Side-chain replacements in an antibody Fv against a YHS domain-containing protein

The target is a bacterial YHS domain-containing protein: MSKTTLTDGSPVTPDHREINPATGQQKGYVVLSAEERAKGFVRPVRRTYVHSKCGVATTMGQAIAETYARQPDFYSGTFCVGCRPHFPVGEDGEFVWDDGSKVGT

The starting Fv, numbered sequentially along each chain, is: VH: EVQLVQSGAEVKKPGESLKISCKGSGYDFDDHDIGWVRQMPGKGLEWMGIIVLDEGYIRYSPSFQGQVTISADKSISTAYLQWSSLKASDTAMYYCARKNERSRNSYHFAYWGQGTLVTVSS VL: QSVLTQPPSVSGAPGQRVTISCTGSSSNSGFWWYSHWYQQLPGTAPKLLIYGNRRRPSGVPDRFSGSKSGTSASLAITGLQSEDEADYYCQSEVSNNDYGVFGGGTKLTVL

Predicted starting complex, target first:
Amino acid sequence: MSKTTLTDGSPVTPDHREINPATGQQKGYVVLSAEERAKGFVRPVRRTYVHSKCGVATTMGQAIAETYARQPDFYSGTFCVGCRPHFPVGEDGEFVWDDGSKVGT
Amino acid sequence: EVQLVQSGAEVKKPGESLKISCKGSGYDFDDHDIGWVRQMPGKGLEWMGIIVLDEGYIRYSPSFQGQVTISADKSISTAYLQWSSLKASDTAMYYCARKNERSRNSYHFAYWGQGTLVTVSS
Amino acid sequence: QSVLTQPPSVSGAPGQRVTISCTGSSSNSGFWWYSHWYQQLPGTAPKLLIYGNRRRPSGVPDRFSGSKSGTSASLAITGLQSEDEADYYCQSEVSNNDYGVFGGGTKLTVL
Repeated sequence: MSKTTLTDGSPVTPDHREINPATGQQKGYVVLSAEERAKGFVRPVRRTYVHSKCGVATTMGQAIAETYARQPDFYSGTFCVGCRPHFPVGEDGEFVWDDGSKVGT
Repeated sequence: EVQLVQSGAEVKKPGESLKISCKGSGYDFDDHDIGWVRQMPGKGLEWMGIIVLDEGYIRYSPSFQGQVTISADKSISTAYLQWSSLKASDTAMYYCARKNERSRNSYHFAYWGQGTLVTVSS
Repeated sequence: QSVLTQPPSVSGAPGQRVTISCTGSSSNSGFWWYSHWYQQLPGTAPKLLIYGNRRRPSGVPDRFSGSKSGTSASLAITGLQSEDEADYYCQSEVSNNDYGVFGGGTKLTVL
């Protein structure tokens, strides 16, 4: 029914954006549902991005990677494991793929 | 064309309840979030809250949490803003507005209703 | 209360360039990512001018431009015209992007 779930396939809850203070990550990340991702991708599925400003690579789960590949502008920001908070993605964002292209485009 | 059409102006007394509406047309209603914005007479815009229609939950600005209720009826493509007990300080113009982008972390509004003037006086 | 600060008014003569500032609090580190701008003509609903710091919706003239650096954003209007006389609001997201917030608004007077 919903076109989105949490990464484990469960329904989105309102508290998913709450920050775990130990990691700096959200409690849960919203992704496109498995049904939506099965409709195909407009970008390669990529698991690792680099924060241009700090140089640290972050590896994401498959559902998030497929969500980027299905709908590149789905997210406004993503997590940097080196810096610990989230930063913008997109044309003006702070993250790149290994080929230098911008995450979220 | 995308349209948001709001219910007409209201004149109410303190303590009365009120539910105003915002009907969306020209797009898939469930795919886009609807927000509400207050503008008190002669004052600026205030972001009140947004209903995330695909996921079925609501986010409120802290100033409005517990003060109003945002809801929707997807079967008639309509969002609502509701008070259980109006105050004179609720006198304002109320706009509904739709997000254009499906981005999860941006709450800008590309399409706006015409506004509903609510006047609360004794 | 607004966490985005705008000057209450600005003015310019026709043909001039004006800027309107919007300054956010640094207390929301990592959450002040994007600025958006609206024009509100007297007696009308607001109209989106700029989103995502610098992007213009279709139909907005290129004499309107936006920029952002850190917690400070700016709307620039070049070639000022009498029809630009309006209220202008910045907007962003706060508290881990949980909700939106508008600035207090700026009245632009064309001299």

Every structure and binding outcome here comes from prediction, and nothing has been measured.

We begin with heavy-chain R59P/N105H, which comes out behind the starting design in the prediction. Originally, heavy-chain R59 lies against target R17 despite their shared positive charge, and the backbone of heavy-chain N105 hydrogen-bonds to target S76. The mutant cannot be placed reliably, so we have no new contacts to read. Proline may strain the backbone, but either replacement could be responsible, and the starting design remains the running best.

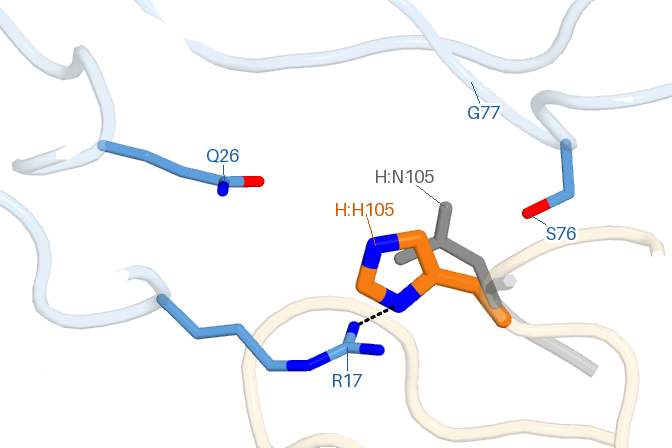
Heavy-chain N105H, with the old side chain in gray, the new one in orange, and target R17, Q26, S76 and G77 in blue. Here and below, any dashes link polar atoms that lie close in one sampled model; the text follows the consensus of the predictions, so the two can differ.

Now take heavy-chain N105Q with light-chain S95Y. Predicted binding is improved. Where the asparagine bonded to target S76 through its backbone, the longer glutamine rests against target D73, Y75 and S76 and hydrogen-bonds to the Y75 backbone. The new tyrosine brushes target R17, where serine had no stable contact. Glutamine's reach plausibly outweighs the hydrogen bonds lost elsewhere to target H16 and R17, though we cannot separate the replacements. Both are carried forward.

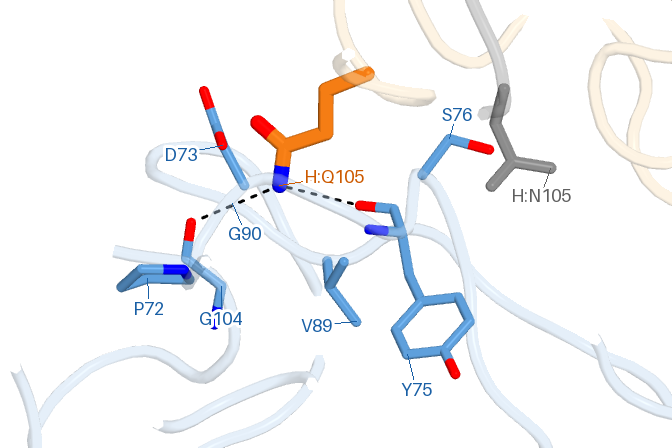
Heavy-chain N105Q near target D73, Y75 and S76, with the old binder laid onto the new pose.

Heavy-chain D31Y with light-chain R54Y is expected to be a much weaker binder than the running best. Heavy-chain D31 forms a salt bridge with target K3, and light-chain R54 pairs with target E91 and D92. Neutral tyrosines cannot supply those charges, which may be why no dependable pose emerges. We keep neither.

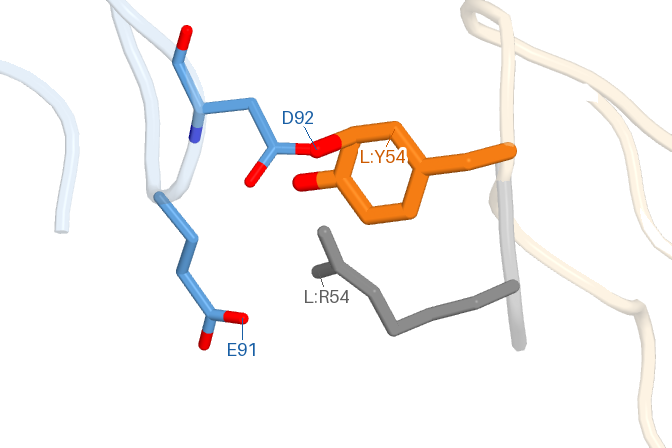
Light-chain R54Y beside target E91 and D92.

With light-chain G52F/R54K, predicted binding is sharply reduced. The glycine grazes target D92, and the arginine bridges to target E91 and D92, but the mutant's position is uncertain. Lysine keeps the charge without arginine's broad hydrogen-bonding group, and phenylalanine may crowd the acidic patch. Either could explain the loss, and both are dropped.

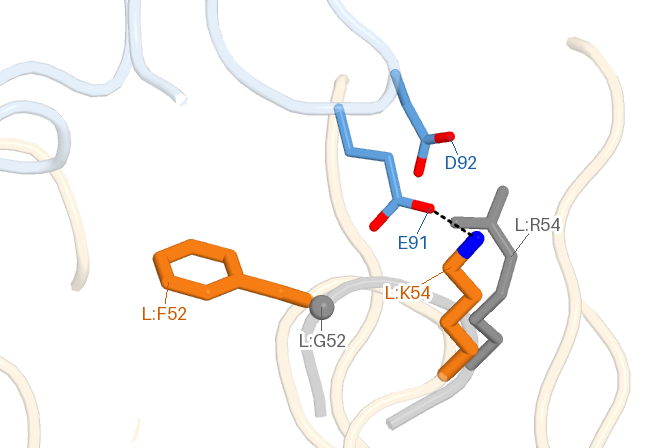
Light-chain G52F/R54K beside target E91 and D92.

Next, heavy-chain Q105V with light-chain D98E falls far behind in the prediction. In the running best, the glutamine hydrogen-bonds to the backbone of target Y75, and the aspartate forms a salt bridge with target R17. Valine's side chain cannot make that hydrogen bond, and glutamate may carry its charge too far out. Without a trustworthy pose these remain guesses, and the running best stands.

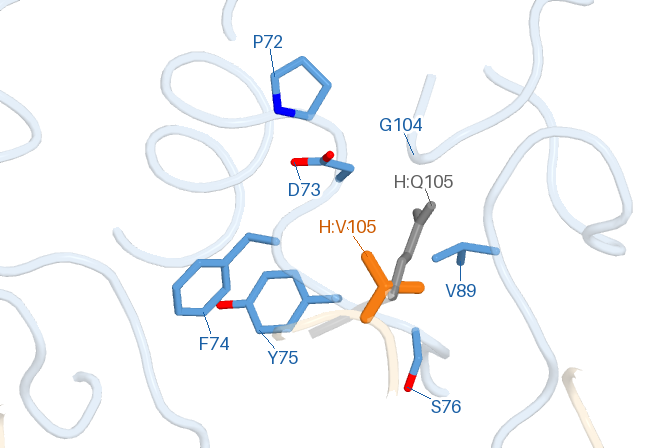
Heavy-chain Q105V among target D73, F74, Y75 and S76.

The mutant combining heavy-chain Q105L and light-chain R54Y ranks far worse and is set aside. Leucine lacks the amide suited to the backbone of target Y75, while tyrosine lacks the charge that pairs with target E91 and D92. The complex is again unresolved, so we can only infer that giving up these polar interactions is costly.

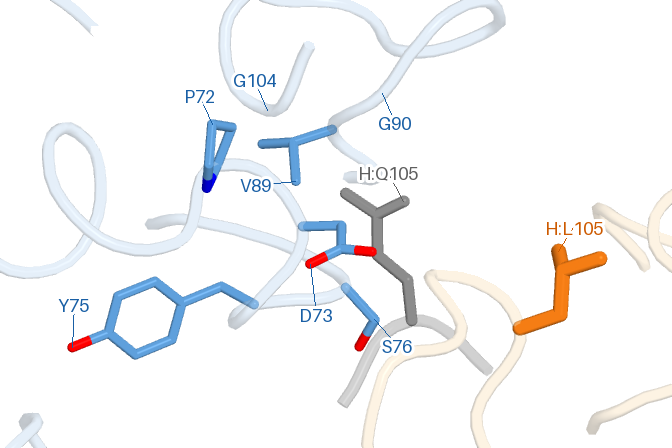
Heavy-chain Q105L near target D73, Y75 and S76.

Heavy-chain H32Y/H108S with light-chain E93Y is predicted to improve binding. None of the original residues holds a stable contact with the target, and afterward only light-chain Y93 skims target R17. Heavy-chain Q105 even loses its packing against target Y75. The contacts do not explain the gain, but all three replacements join the running best.

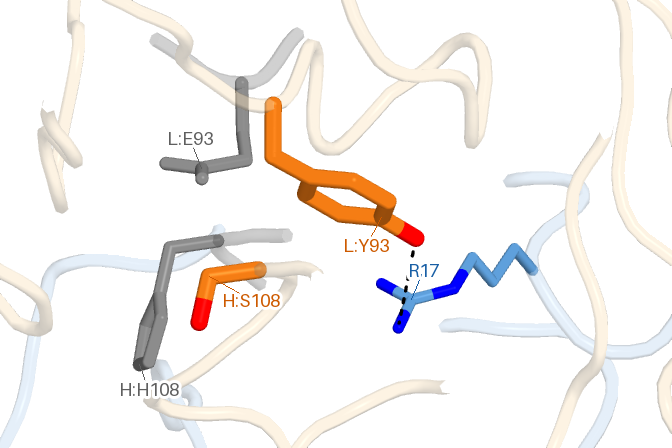
Light-chain E93Y and heavy-chain H108S, shown with target R17.

Consider heavy-chain R102F with light-chain G30F, which ranks worse. Removing the arginine takes a positive charge away from target K3, which sounds helpful. Yet neither phenylalanine settles against the target, just as the glycine did not, and heavy-chain R104 loses its packing on target Y75. That loss may contribute, and the pair is discarded.

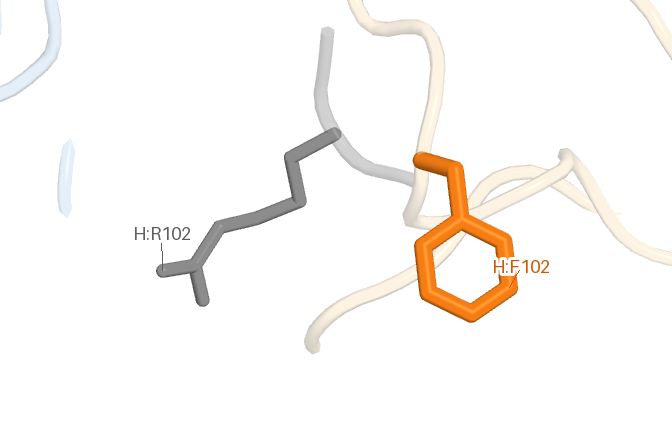
Heavy-chain R102F, with the old binder overlaid on the new pose and no target residue close enough to draw.

Heavy-chain L53F/R102F is predicted to impair binding. Heavy-chain position 53 has no lasting target contact before or after, and position 102 again sheds its charge near target K3 without finding a partner. Meanwhile, heavy-chain E55 loses its hydrogen bond to target T4. Relieving repulsion is apparently not enough here, and the running best is unchanged.

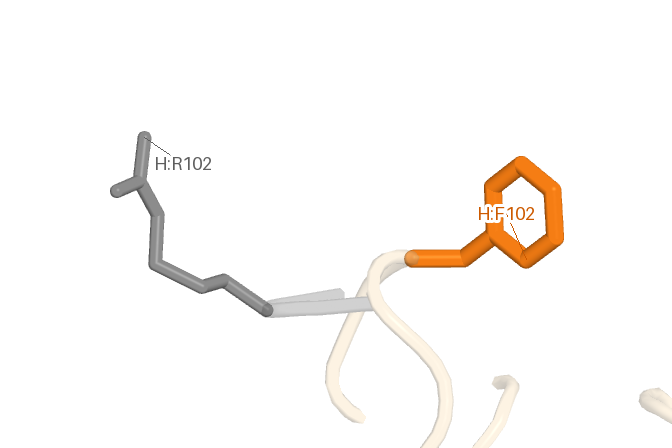
Heavy-chain R102F in an overlay of the old binder on the new pose, with no target residue in drawing range.

For heavy-chain R104Y/Q105S, predicted binding is reduced. The tyrosine retains arginine's packing and backbone hydrogen bond with target F74, removes a like charge near target R17, and reaches target H16 and V30. The serine bonds to target S76, giving up glutamine's contacts with target D73 and the backbone of target Y75 and G104. Neither position now engages target Y75, which may offset these reasonable-looking gains. We keep the arginine and glutamine.

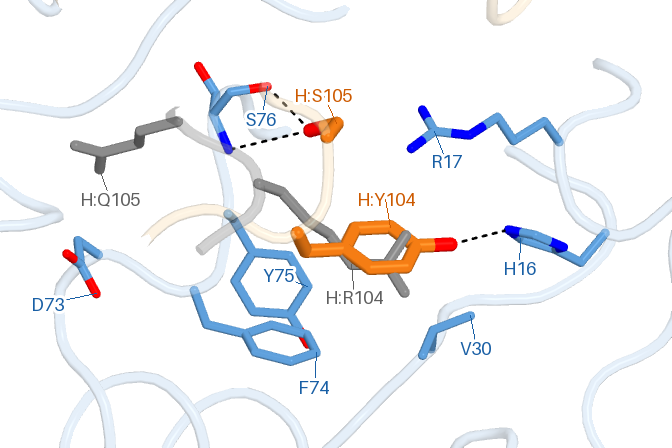
Heavy-chain R104Y/Q105S with target H16, R17, V30 and D73 through S76.

Heavy-chain R102F with light-chain Y99T comes out ahead in the prediction. The charge near target K3 is gone, and this time the phenylalanine lies against target D73. Next door, heavy-chain S103 gains hydrogen bonds to the backbone of target F74 and S76, although heavy-chain D54 loses contacts with target S2, K3 and T4. Light-chain position 99 has no stable target contact as either residue. Since R102F ranked worse with other partners, the threonine may help indirectly, perhaps by changing how the loops sit. Both are kept.

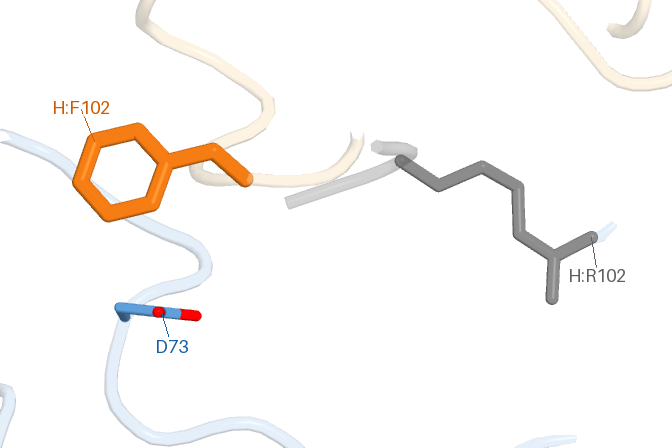
Heavy-chain R102F beside target D73, with the old binder laid onto the new pose.

Add heavy-chain V52Y and light-chain S35Q, and the mutant is expected to be a stronger binder. Neither position steadily touches the target before or after, but the pose shifts. Heavy-chain D54 recovers contacts along target S2 to T4, while heavy-chain F102 leaves target D73 and heavy-chain E55 loses its bond to target T4. The larger side chains may reshape the binding surface from behind. This becomes the running best.

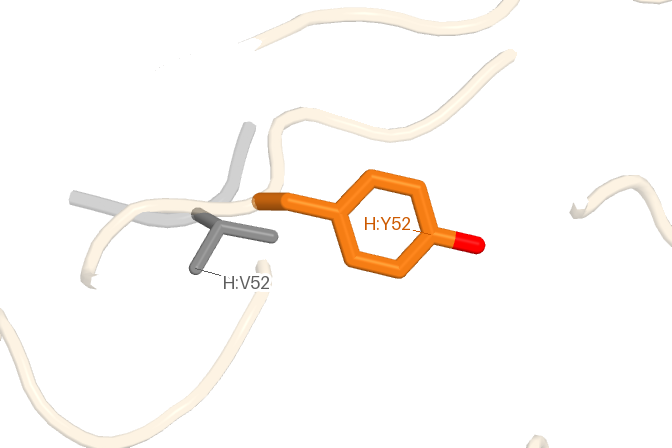
Heavy-chain V52Y, with no target residue near enough to be shown.

Heavy-chain F102L/Y107G with light-chain Y93A ranks far worse. In the running best, heavy-chain F102 now nestles against target L32 and F74, with its backbone bonded to target Q71. Leucine only skims that surface. Glycine removes a glancing contact with target R17, and alanine removes a hydrogen bond to it. Shrinking three aromatic residues probably loosens both areas, and none of these replacements is retained.

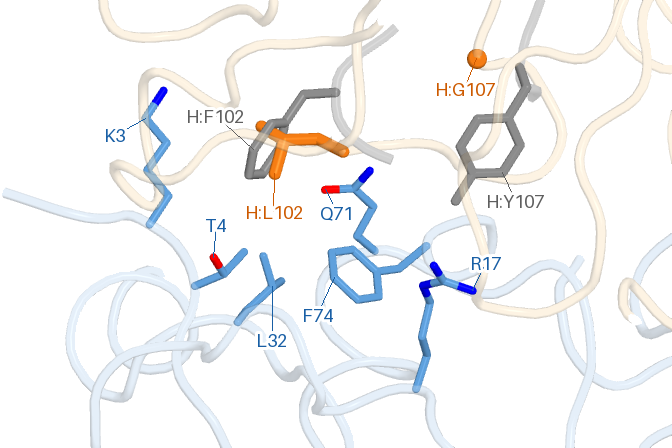
Heavy-chain F102L/Y107G with target R17, L32, Q71 and F74.

Pairing heavy-chain F102L with light-chain N96W reduces predicted binding. The tryptophan lies against target I19, P85 and H86, whereas asparagine merely grazed target R17. But leucine again makes only faint contact with target L32, Q71 and F74, and heavy-chain R104 lets go of target H16 and V30. The added surface seems not to compensate, so the running best stays.

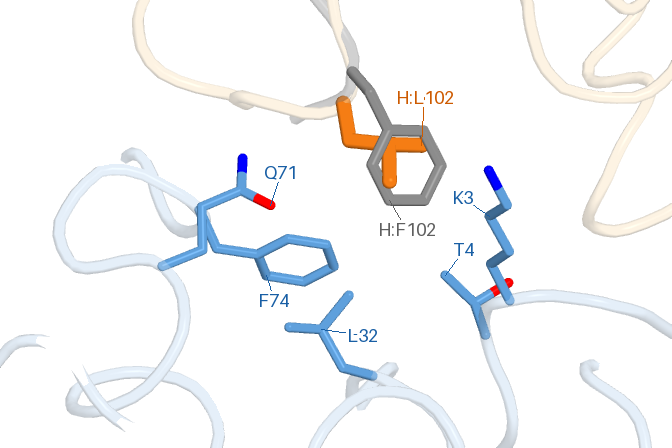
Heavy-chain F102L among target K3, T4, L32, Q71 and F74.

Heavy-chain L53F/Q105L is expected to be a weaker binder. Heavy-chain position 53 still finds no steady partner. Glutamine had packed along target D73, Y75 and S76 and paired backbone to backbone with target F74, and leucine holds none of this. Heavy-chain F102 also loses target L32 and Q71, suggesting that the disturbance spreads along the loop. Neither replacement is adopted.

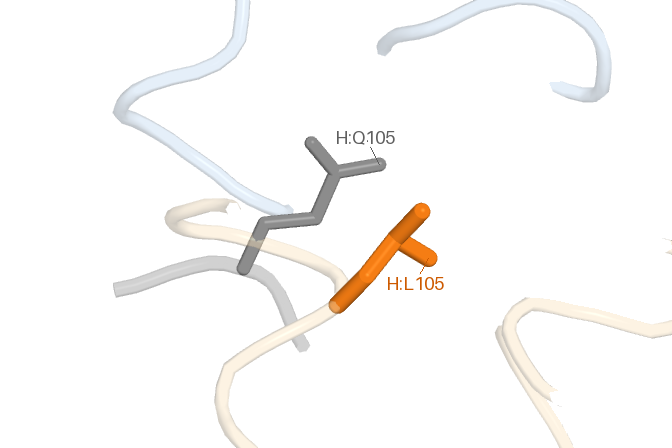
Heavy-chain Q105L, with the old binder superposed on the new pose and no target residue close enough to draw.

The overall best therefore carries heavy-chain H32Y/V52Y/R102F/N105Q/H108S and light-chain S35Q/E93Y/S95Y/Y99T. It comes out far ahead of the start in the prediction, with a confidently modelled interface. Its sequence is: VH: EVQLVQSGAEVKKPGESLKISCKGSGYDFDDYDIGWVRQMPGKGLEWMGIIYLDEGYIRYSPSFQGQVTISADKSISTAYLQWSSLKASDTAMYYCARKNEFSRQSYSFAYWGQGTLVTVSS VL: QSVLTQPPSVSGAPGQRVTISCTGSSSNSGFWWYQHWYQQLPGTAPKLLIYGNRRRPSGVPDRFSGSKSGTSASLAITGLQSEDEADYYCQSYVYNNDTGVFGGGTKLTVL

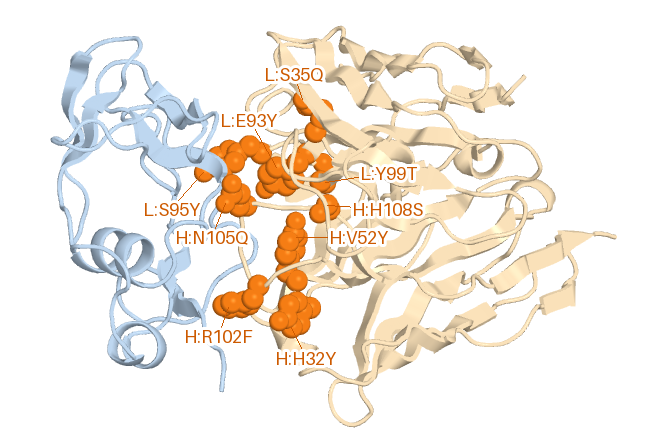
The whole final complex, with the target in pale blue, the binder in pale orange and the side chains that differ from the start as orange spheres.

So what does this target want? Along target Q71 to S76, the predictions favor a heavy-chain CDR3 that combines packing with backbone hydrogen bonds: an aromatic F102 against target L32 and F74, a long R104 against target V30 and F74, and a polar Q105 that reaches target D73, Y75 and S76. They also favor matched charges, with light-chain R54 and R55 at the acidic patch of target E91 and D92, heavy-chain D31 at target K3, and light-chain D98 at target R17, where light-chain Y93 and Y95 add hydrogen bonds. Light-chain W33 covers target H86 to P88, heavy-chain D54 bonds to target S2 through T4, and heavy-chain Y57 rests on target V12, P14 and H16, though these three were never varied.

The predictions disfavor mutants that replace light-chain R54, even with lysine, shrink heavy-chain F102 to leucine, or put a short or hydrophobic side chain at heavy-chain position 105. Replacements always came in groups, so each of these preferences is an inference. Positions with no direct contact also appear to matter, and the favored designs pair their contact residues with changes in the loops behind them.